Client: Which surface of the target does this binder cover?

Consultant: The target is a thiamine-binding protein domain-containing protein from Bacteroidota. The site spans several strands, their neighbouring loops and part of a helix.

Client: The target sequence is: MGALMNFAIFPIDKGDHIGEYVSKVVKHIKESGLTYQFGPMGTIIEAETVTELLKIVDEAYKIMDPISDRIYCVMNMDYNKNKSGMIKAKTESVEKRIGKVAK

The starting 77-residue minibinder is: SDAELEAELDAFLAQPNPSPENLLAMAGYYSFMVDGDPDAKEKRRRARDRLLEKLRNSNAPEAEKAEFADMIRRVMS

Predicted starting complex, target first:
């Protein structure tokens, strides 16, 4: 069973400092132990449950909310009870549609 | 590397009609990737102008173009 999310979150009002806050979110995703891939259209994250992915979003918002008055967030989720290991297949499909992503 | 990032931007902009949402996502990504560079502000300005031109020429409704243009400008300020 697997849940896959493409997730992007960043503050609108922090131009020169966007890296600091986005880095904190990426670090949290890394520390979660979930399989992830960072790229130009967002971070692709795989978990066994939708709840695990929603916890990532909740913690990301807790990081961003105290420092920004306006936050842009995109979440696209694909849940498949019969499939795991989806991140590699999804990334390859995205690259075929939109071109090569970050190495 | 700077060359790789610019190639990613070039490839993204080569698409015929990227959505305003994808244009904003690329703005955030580019801003993140150049953050801390000695010429980050100029890099953001040049990339911003290209993304805004692509948005202007897109098929999105004009109200949506205006809203996303404002967000792109602020993200890449």
């Amino acid at each position: 069973m697997g849940a896959l999310m493409n997730f992007a979150i960043f503050p609108i009002d922090k131009g020169d400092h966007i890296g600091e806050y986005v880095s904190k979110v990426v670090k949290h995703i890394k520390e979660s132990g979930l399989t992830y891939q960072f790229g130009p259209m967002g971070t692709i994250i795989e978990a066994e449950t939708v709840t695990e992915l929603l916890k990532i979003v909740d913690e990301a918002y807790k990081i961003m909310d105290p420092i920004s008055d306006r936050i842009y967030c995109v979440m696209n989720m694909d849940y498949n009870k019969n499939k795991s290991g989806m991140i590699k297949a999804k990334t390859e499909s995205v690259e075929k549609r939109i071109g090569k992503v970050a190495k | 590397s700077d060359a790789e990032l610019e190639a990613e931007l070039d490839a993204f902009l080569a698409q015929p009609n990227p959505s305003p949402e994808n244009l904003l996502a690329m703005a955030g990504y580019y801003s993140f990737m150049v953050d801390g560079d000695p010429d980050a502000k100029e890099k953001r300005r040049r990339a911003r102008d290209r993304l805004l031109e692509k948005l202007r020429n897109s098929n999105a409704p004009e109200a949506e173009k205006a809203e996303f243009a404002d967000m792109i400008r602020r993200v890449m300020s």

Consultant: The structures are all models, so read every effect on binding as computed rather than measured. Each trial edits the best binder so far, called the reference, and is compared with it.

Client: Is this binder improved by E8Q+G28A+R74Q? The start has no reliable pose, so the old residues' contacts are unknown.

Consultant: It appears so; predicted binding improves, and this becomes the reference. The binder's A28, in helix 2, rests on target F10, Q74 meets target I12, and Q8 grazes target P40 and A102. Alanine may steady the helix and give the aromatic ring a methyl to cover, though this trial isolates no edit.

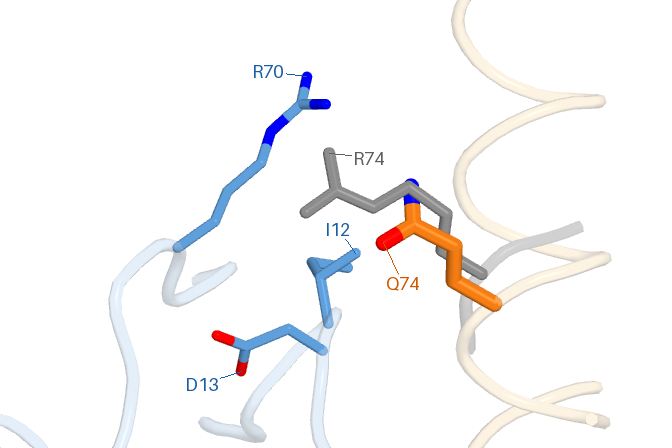
Binder edit R74Q near target I12, D13 and R70, with the old side chain gray, the new one orange and target residues blue. Here and below, any dashes link polar atoms that lie close in one sampled model; a bond that most other predictions lack is treated as absent in the text.

Client: Should S31T+D35T+M71V go into affinity maturation? Binder S31 brushes target I18, D35 lies against target G19, and M71 reaches from helix 4 to target I12, R70 and Y72.

Consultant: No; it is predicted to undermine binding severely. No dependable pose remains. Valine may be too short to span methionine's patch, but either threonine could contribute.

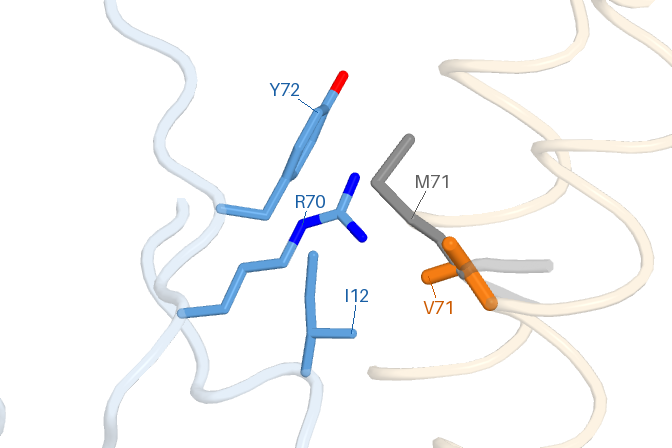
Binder edit M71V with target I12, R70 and Y72.

Client: Would Q8L+F32I+M71F give a firmer hold? Binder Q8 skims target P40, F32 sits against target G19, V22, S23 and F38, and M71 covers target I12, R70 and Y72.

Consultant: No, the expected hold is weaker, and the binder's placement becomes uncertain. Isoleucine may not replace a ring that bridges the target's helix and strand, and phenylalanine may be too rigid at binder position 71.

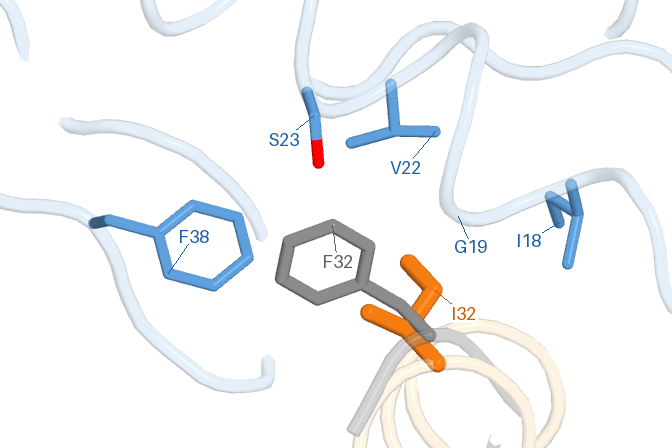
Binder edit F32I with target G19, V22, S23 and F38.

Client: Does N22F+F68L+M71V improve the binder? Its N22 leans on target M41, while F68 and M71 share target Y72.

Consultant: It appears not; modelled binding is far worse, with no settled pose. Shrinking both helix 4 residues could uncover the target's tyrosine, while the added ring might crowd its methionine.

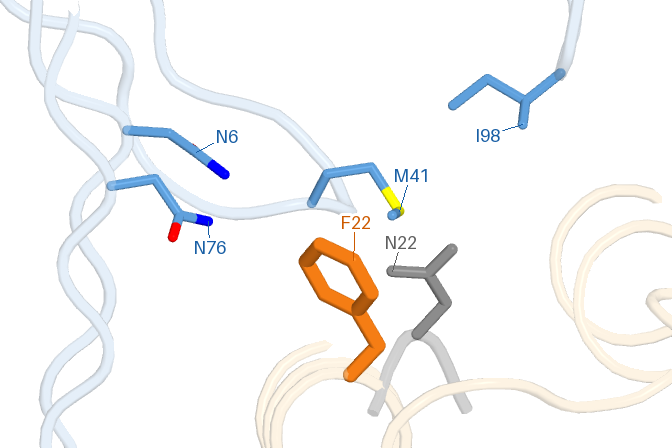
Binder edit N22F with target N6, M41, N76 and I98.

Client: Does Q8E belong in the maturation round? This helix 1 glutamine only just reaches target P40 and A102.

Consultant: It is optional; predicted binding seems unaffected, and the reference keeps Q8. Glutamate still grazes target P40. Since this reverses E8Q, the first gain probably comes from G28A, R74Q or both.

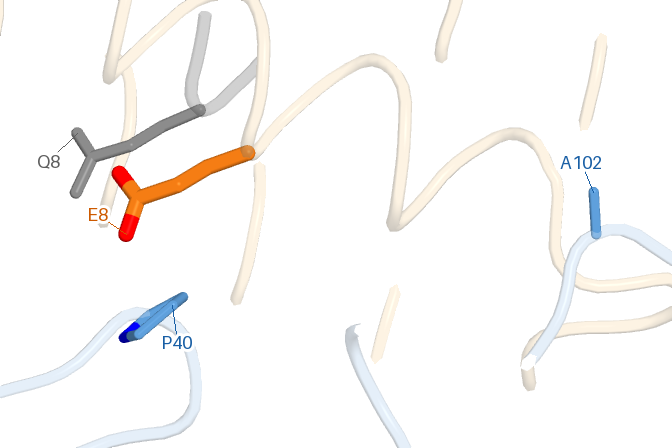
Binder edit Q8E with target P40 and A102.

Client: Would the binder grip more firmly with A28V+R44H+F68I? Its A28 touches target F10, R44 in helix 3 touches target D16, and F68 touches target Y72.

Consultant: No, far less firmly in the predictions, which cannot place it reliably. Valine may overfill the space beside target F10, although losing the long arginine or the aromatic ring could matter as much.

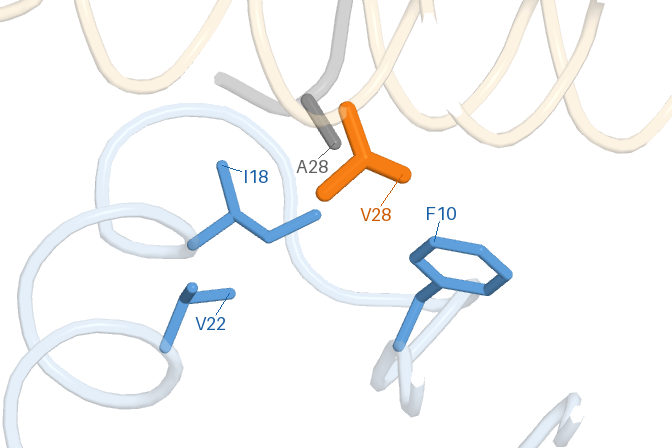
Binder edit A28V with target F10, I18 and V22.

Client: Is N22A an improvement? It trims the helix 2 asparagine lying against target M41.

Consultant: It appears not; computed binding hardly changes, so N22 stays. Alanine only brushes target M41, suggesting that the amide adds little.

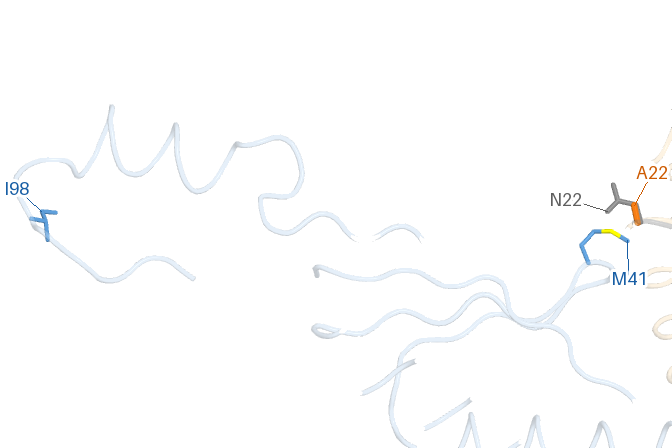
Binder edit N22A with target M41 and I98.

Client: Should Q8V go forward, replacing the glutamine at the fringe of target P40 and A102?

Consultant: It is optional; predicted binding is about level, and the reference stands. Valine sits more fully against target P40, but that peripheral contact seems to count for little.

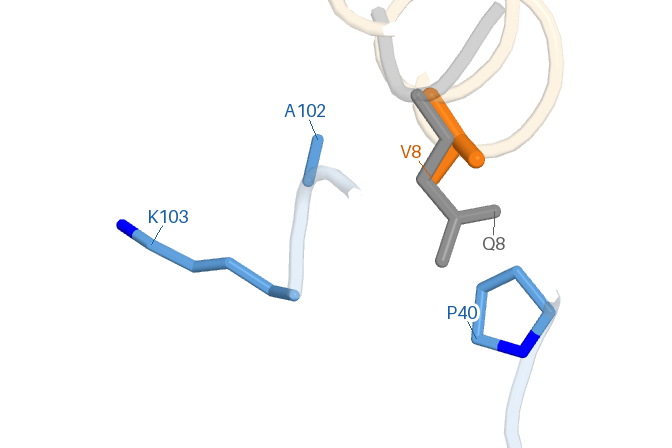
Binder edit Q8V with target P40, A102 and K103.

Client: Would A11G+F12W+Q74M tighten the hold? Binder A11 has no lasting target contact, F12 rests on target M41, and Q74 on target I12.

Consultant: No, the modelled hold is much looser, and no clear pose emerges. Glycine could destabilize helix 1 and tryptophan could be too bulky, but neither effect is separable from that of Q74M.

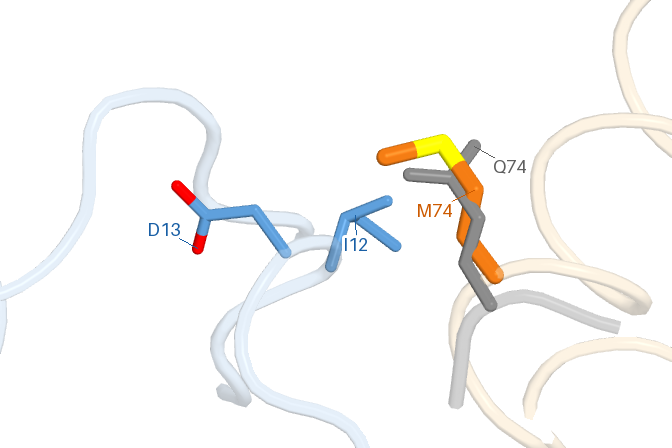
Binder edit Q74M with target I12 and D13.

Client: Is the binder improved by Y29V+Q74M? Its Y29, in helix 2, lies along target F38, G39 and P40, and Q74 adjoins target I12.

Consultant: It appears not; predicted binding falls sharply, and the pose is uncertain. A flat ring suits the backbone exposed at a glycine, and valine probably cannot cover that stretch. However, Q74M features in this loss and the previous one, so it may share the blame.

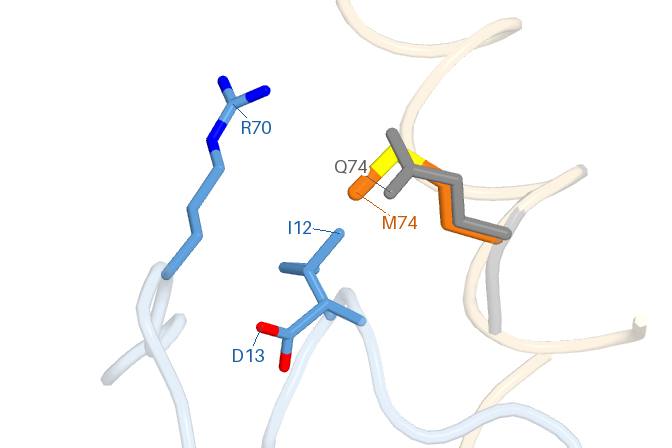
Binder edit Q74M, with the variant laid onto the reference's pose, near target I12, D13 and R70.

Client: Should M71L+Q74I enter maturation? Both old residues touch target I12, and M71 also meets target R70 and Y72.

Consultant: No; expected binding suffers badly, leaving no trustworthy pose. Both replacements are hydrophobic but branched, so this patch may prefer long, flexible side chains.

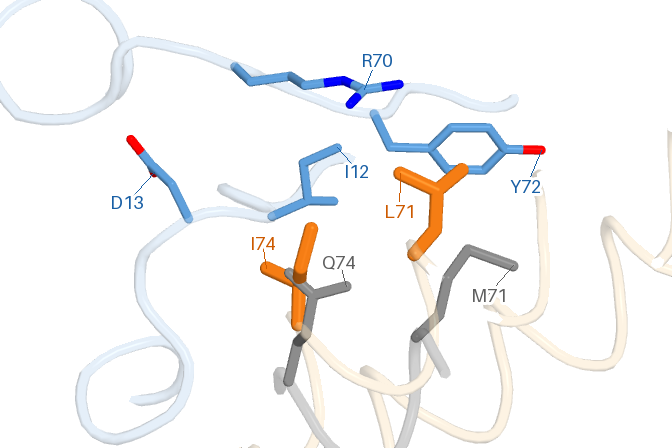
Binder edits M71L+Q74I with target I12, D13, R70 and Y72.

Client: With F12Q+Q15V, would the binder hold on more firmly? Its F12 covers target M41, while Q15, in a loop, has no steady partner.

Consultant: No, less firmly, by prediction. Binder Q12 still meets target M41, and V15 grazes target I98. Contacts shift elsewhere: binder Y29 trades target G39 for A8 and V22, binder L24 leaves target I12, and binder A25 leaves target M41. A polar amide is probably a poorer partner for methionine than a ring is.

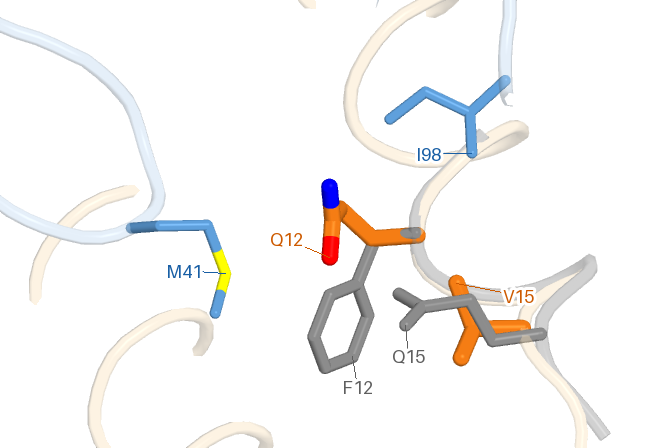
Binder edits F12Q+Q15V, with the old binder laid onto the new pose, near target M41 and I98.

Client: Does A11V+F32L+F68L help? Binder A11 has no regular contact, F32 bridges the target's helix and F38, and F68 meets target Y72.

Consultant: It appears not; computed binding worsens greatly, with no reliable placement. Leucine keeps the hydrophobicity but perhaps lacks the breadth of those rings.

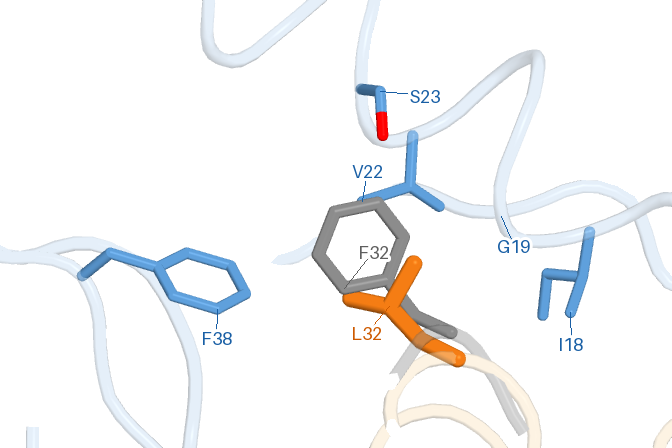
Binder edit F32L with target G19, V22, S23 and F38.

Client: Should F12V+A25M+Q74R go into maturation? Binder F12 and A25 both touch target M41, and Q74 touches target I12.

Consultant: Yes; it is predicted to boost binding and becomes the reference. Binder M25 reaches from helix 2 to target M41 and V74, while V12 only skims M41. Binder E21 now hydrogen-bonds to target Y72 and lies against it and V74. The binder's R74 keeps contact with target I12, though close to the like charge of target R70. The added strand coverage plausibly outweighs the contacts lost by binder L24, M26 and D35. With arginine back, G28A also looks the likelier source of the first gain.

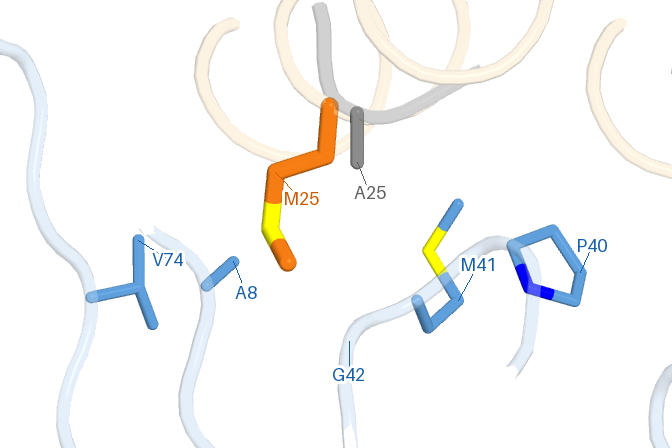
Binder edit A25M with target A8, M41 and V74.

Client: Would M25Q+F68H make the grip firmer? Binder M25 lies on target M41 and V74, and F68 on target Y72.

Consultant: No, the predicted grip weakens. Binder Q25 hydrogen-bonds to the backbone of target M41, but H68 scarcely reaches target Y72, and binder E21 loses both its bond and its packing there. The new bond apparently cannot repay putting polar groups on a largely hydrophobic surface.

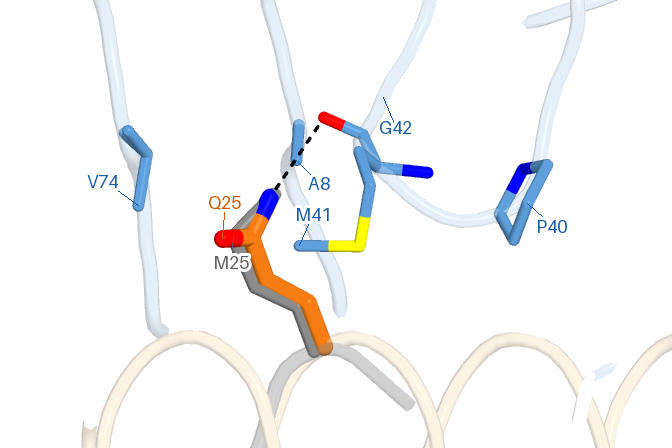
Binder edit M25Q with target P40, M41, G42 and V74.

Client: Is the binder improved by V12F? The valine makes only glancing contact with target M41.

Consultant: It appears so; modelled binding strengthens, making this the reference. The restored F12 settles on target M41, binder M26 regains that same methionine, and binder D35 returns to target G19. This lone edit earns the credit, probably because the ring reaches farther. It also suggests that the earlier gain comes despite F12V.

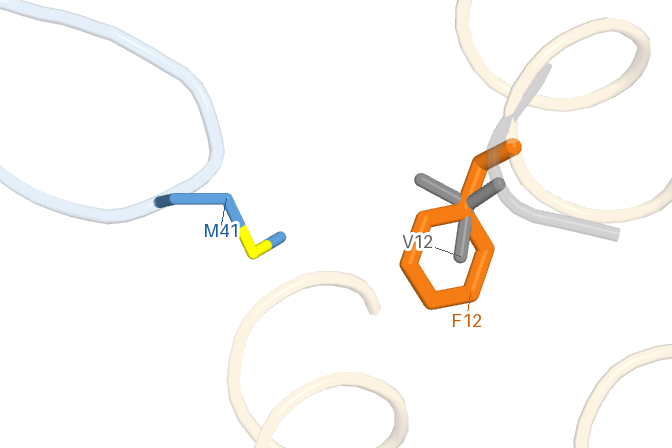
Binder edit V12F with target M41.

Client: Should M25V+D37A be taken into maturation? Binder M25 now touches target A8, M41 and V74, while D37, in a loop, has no stable target contact.

Consultant: Yes; predicted binding rises, and both edits are kept. Binder V25 nestles against target F10 and M41, so a compact hydrophobe may fit better here. A37 has no steady contact either, so contacts cannot explain any share it has in the gain.

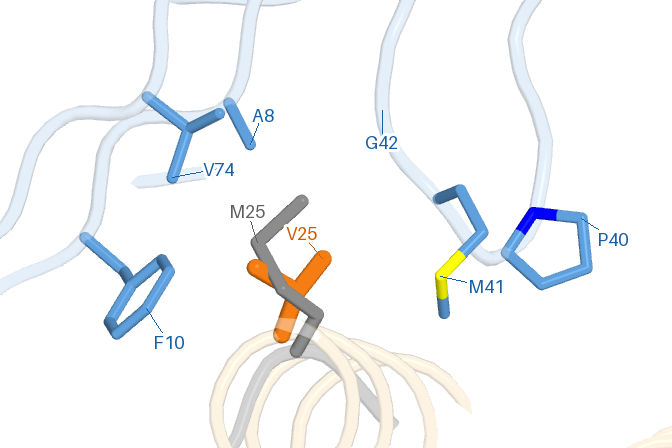
Binder edit M25V with target A8, F10, M41 and V74.

Client: Which design comes out best overall?

Consultant: That last one, which amounts to E8Q+A25V+G28A+D37A. It has a confidently modelled interface and is predicted to bind far better than the start.

Its sequence is: SDAELEAQLDAFLAQPNPSPENLLVMAAYYSFMVDGAPDAKEKRRRARDRLLEKLRNSNAPEAEKAEFADMIRRVMS

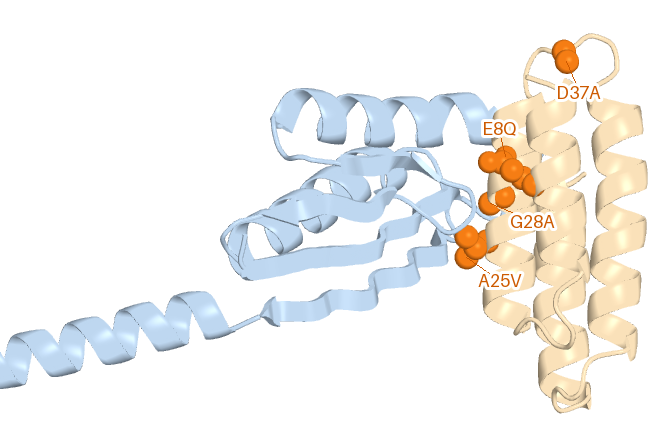
The whole final complex, with the target pale blue, the binder pale orange and side chains that differ from the start as orange spheres.

Client: So what does this target want from a binder?

Consultant: The predictions favor closely fitted hydrophobic cover over target F10, I12, M41 and Y72. On binder helix 2, that means valine at 25 and alanine at 28 against target F10, with L24 alongside, then aromatic Y29 over target F38 to P40 and F32 against the target's helix. On helix 1, phenylalanine at 12 beside target M41 is the best-isolated preference. On helix 4, they favor aromatic F68 at target Y72 and flexible M71 spanning target I12, R70 and Y72.

Polar support comes from binder E21, hydrogen-bonded to target Y72, and E67, salt-bridged to target R70. Binder position 8 tolerates variety, and 22 accepts alanine. The predictions discourage polar replacements at 12, 25 or 68, aliphatic ones at 29, 32 or 68, extra bulk at 28, and branched or aromatic residues at 71, though most of these warnings rest on combined edits.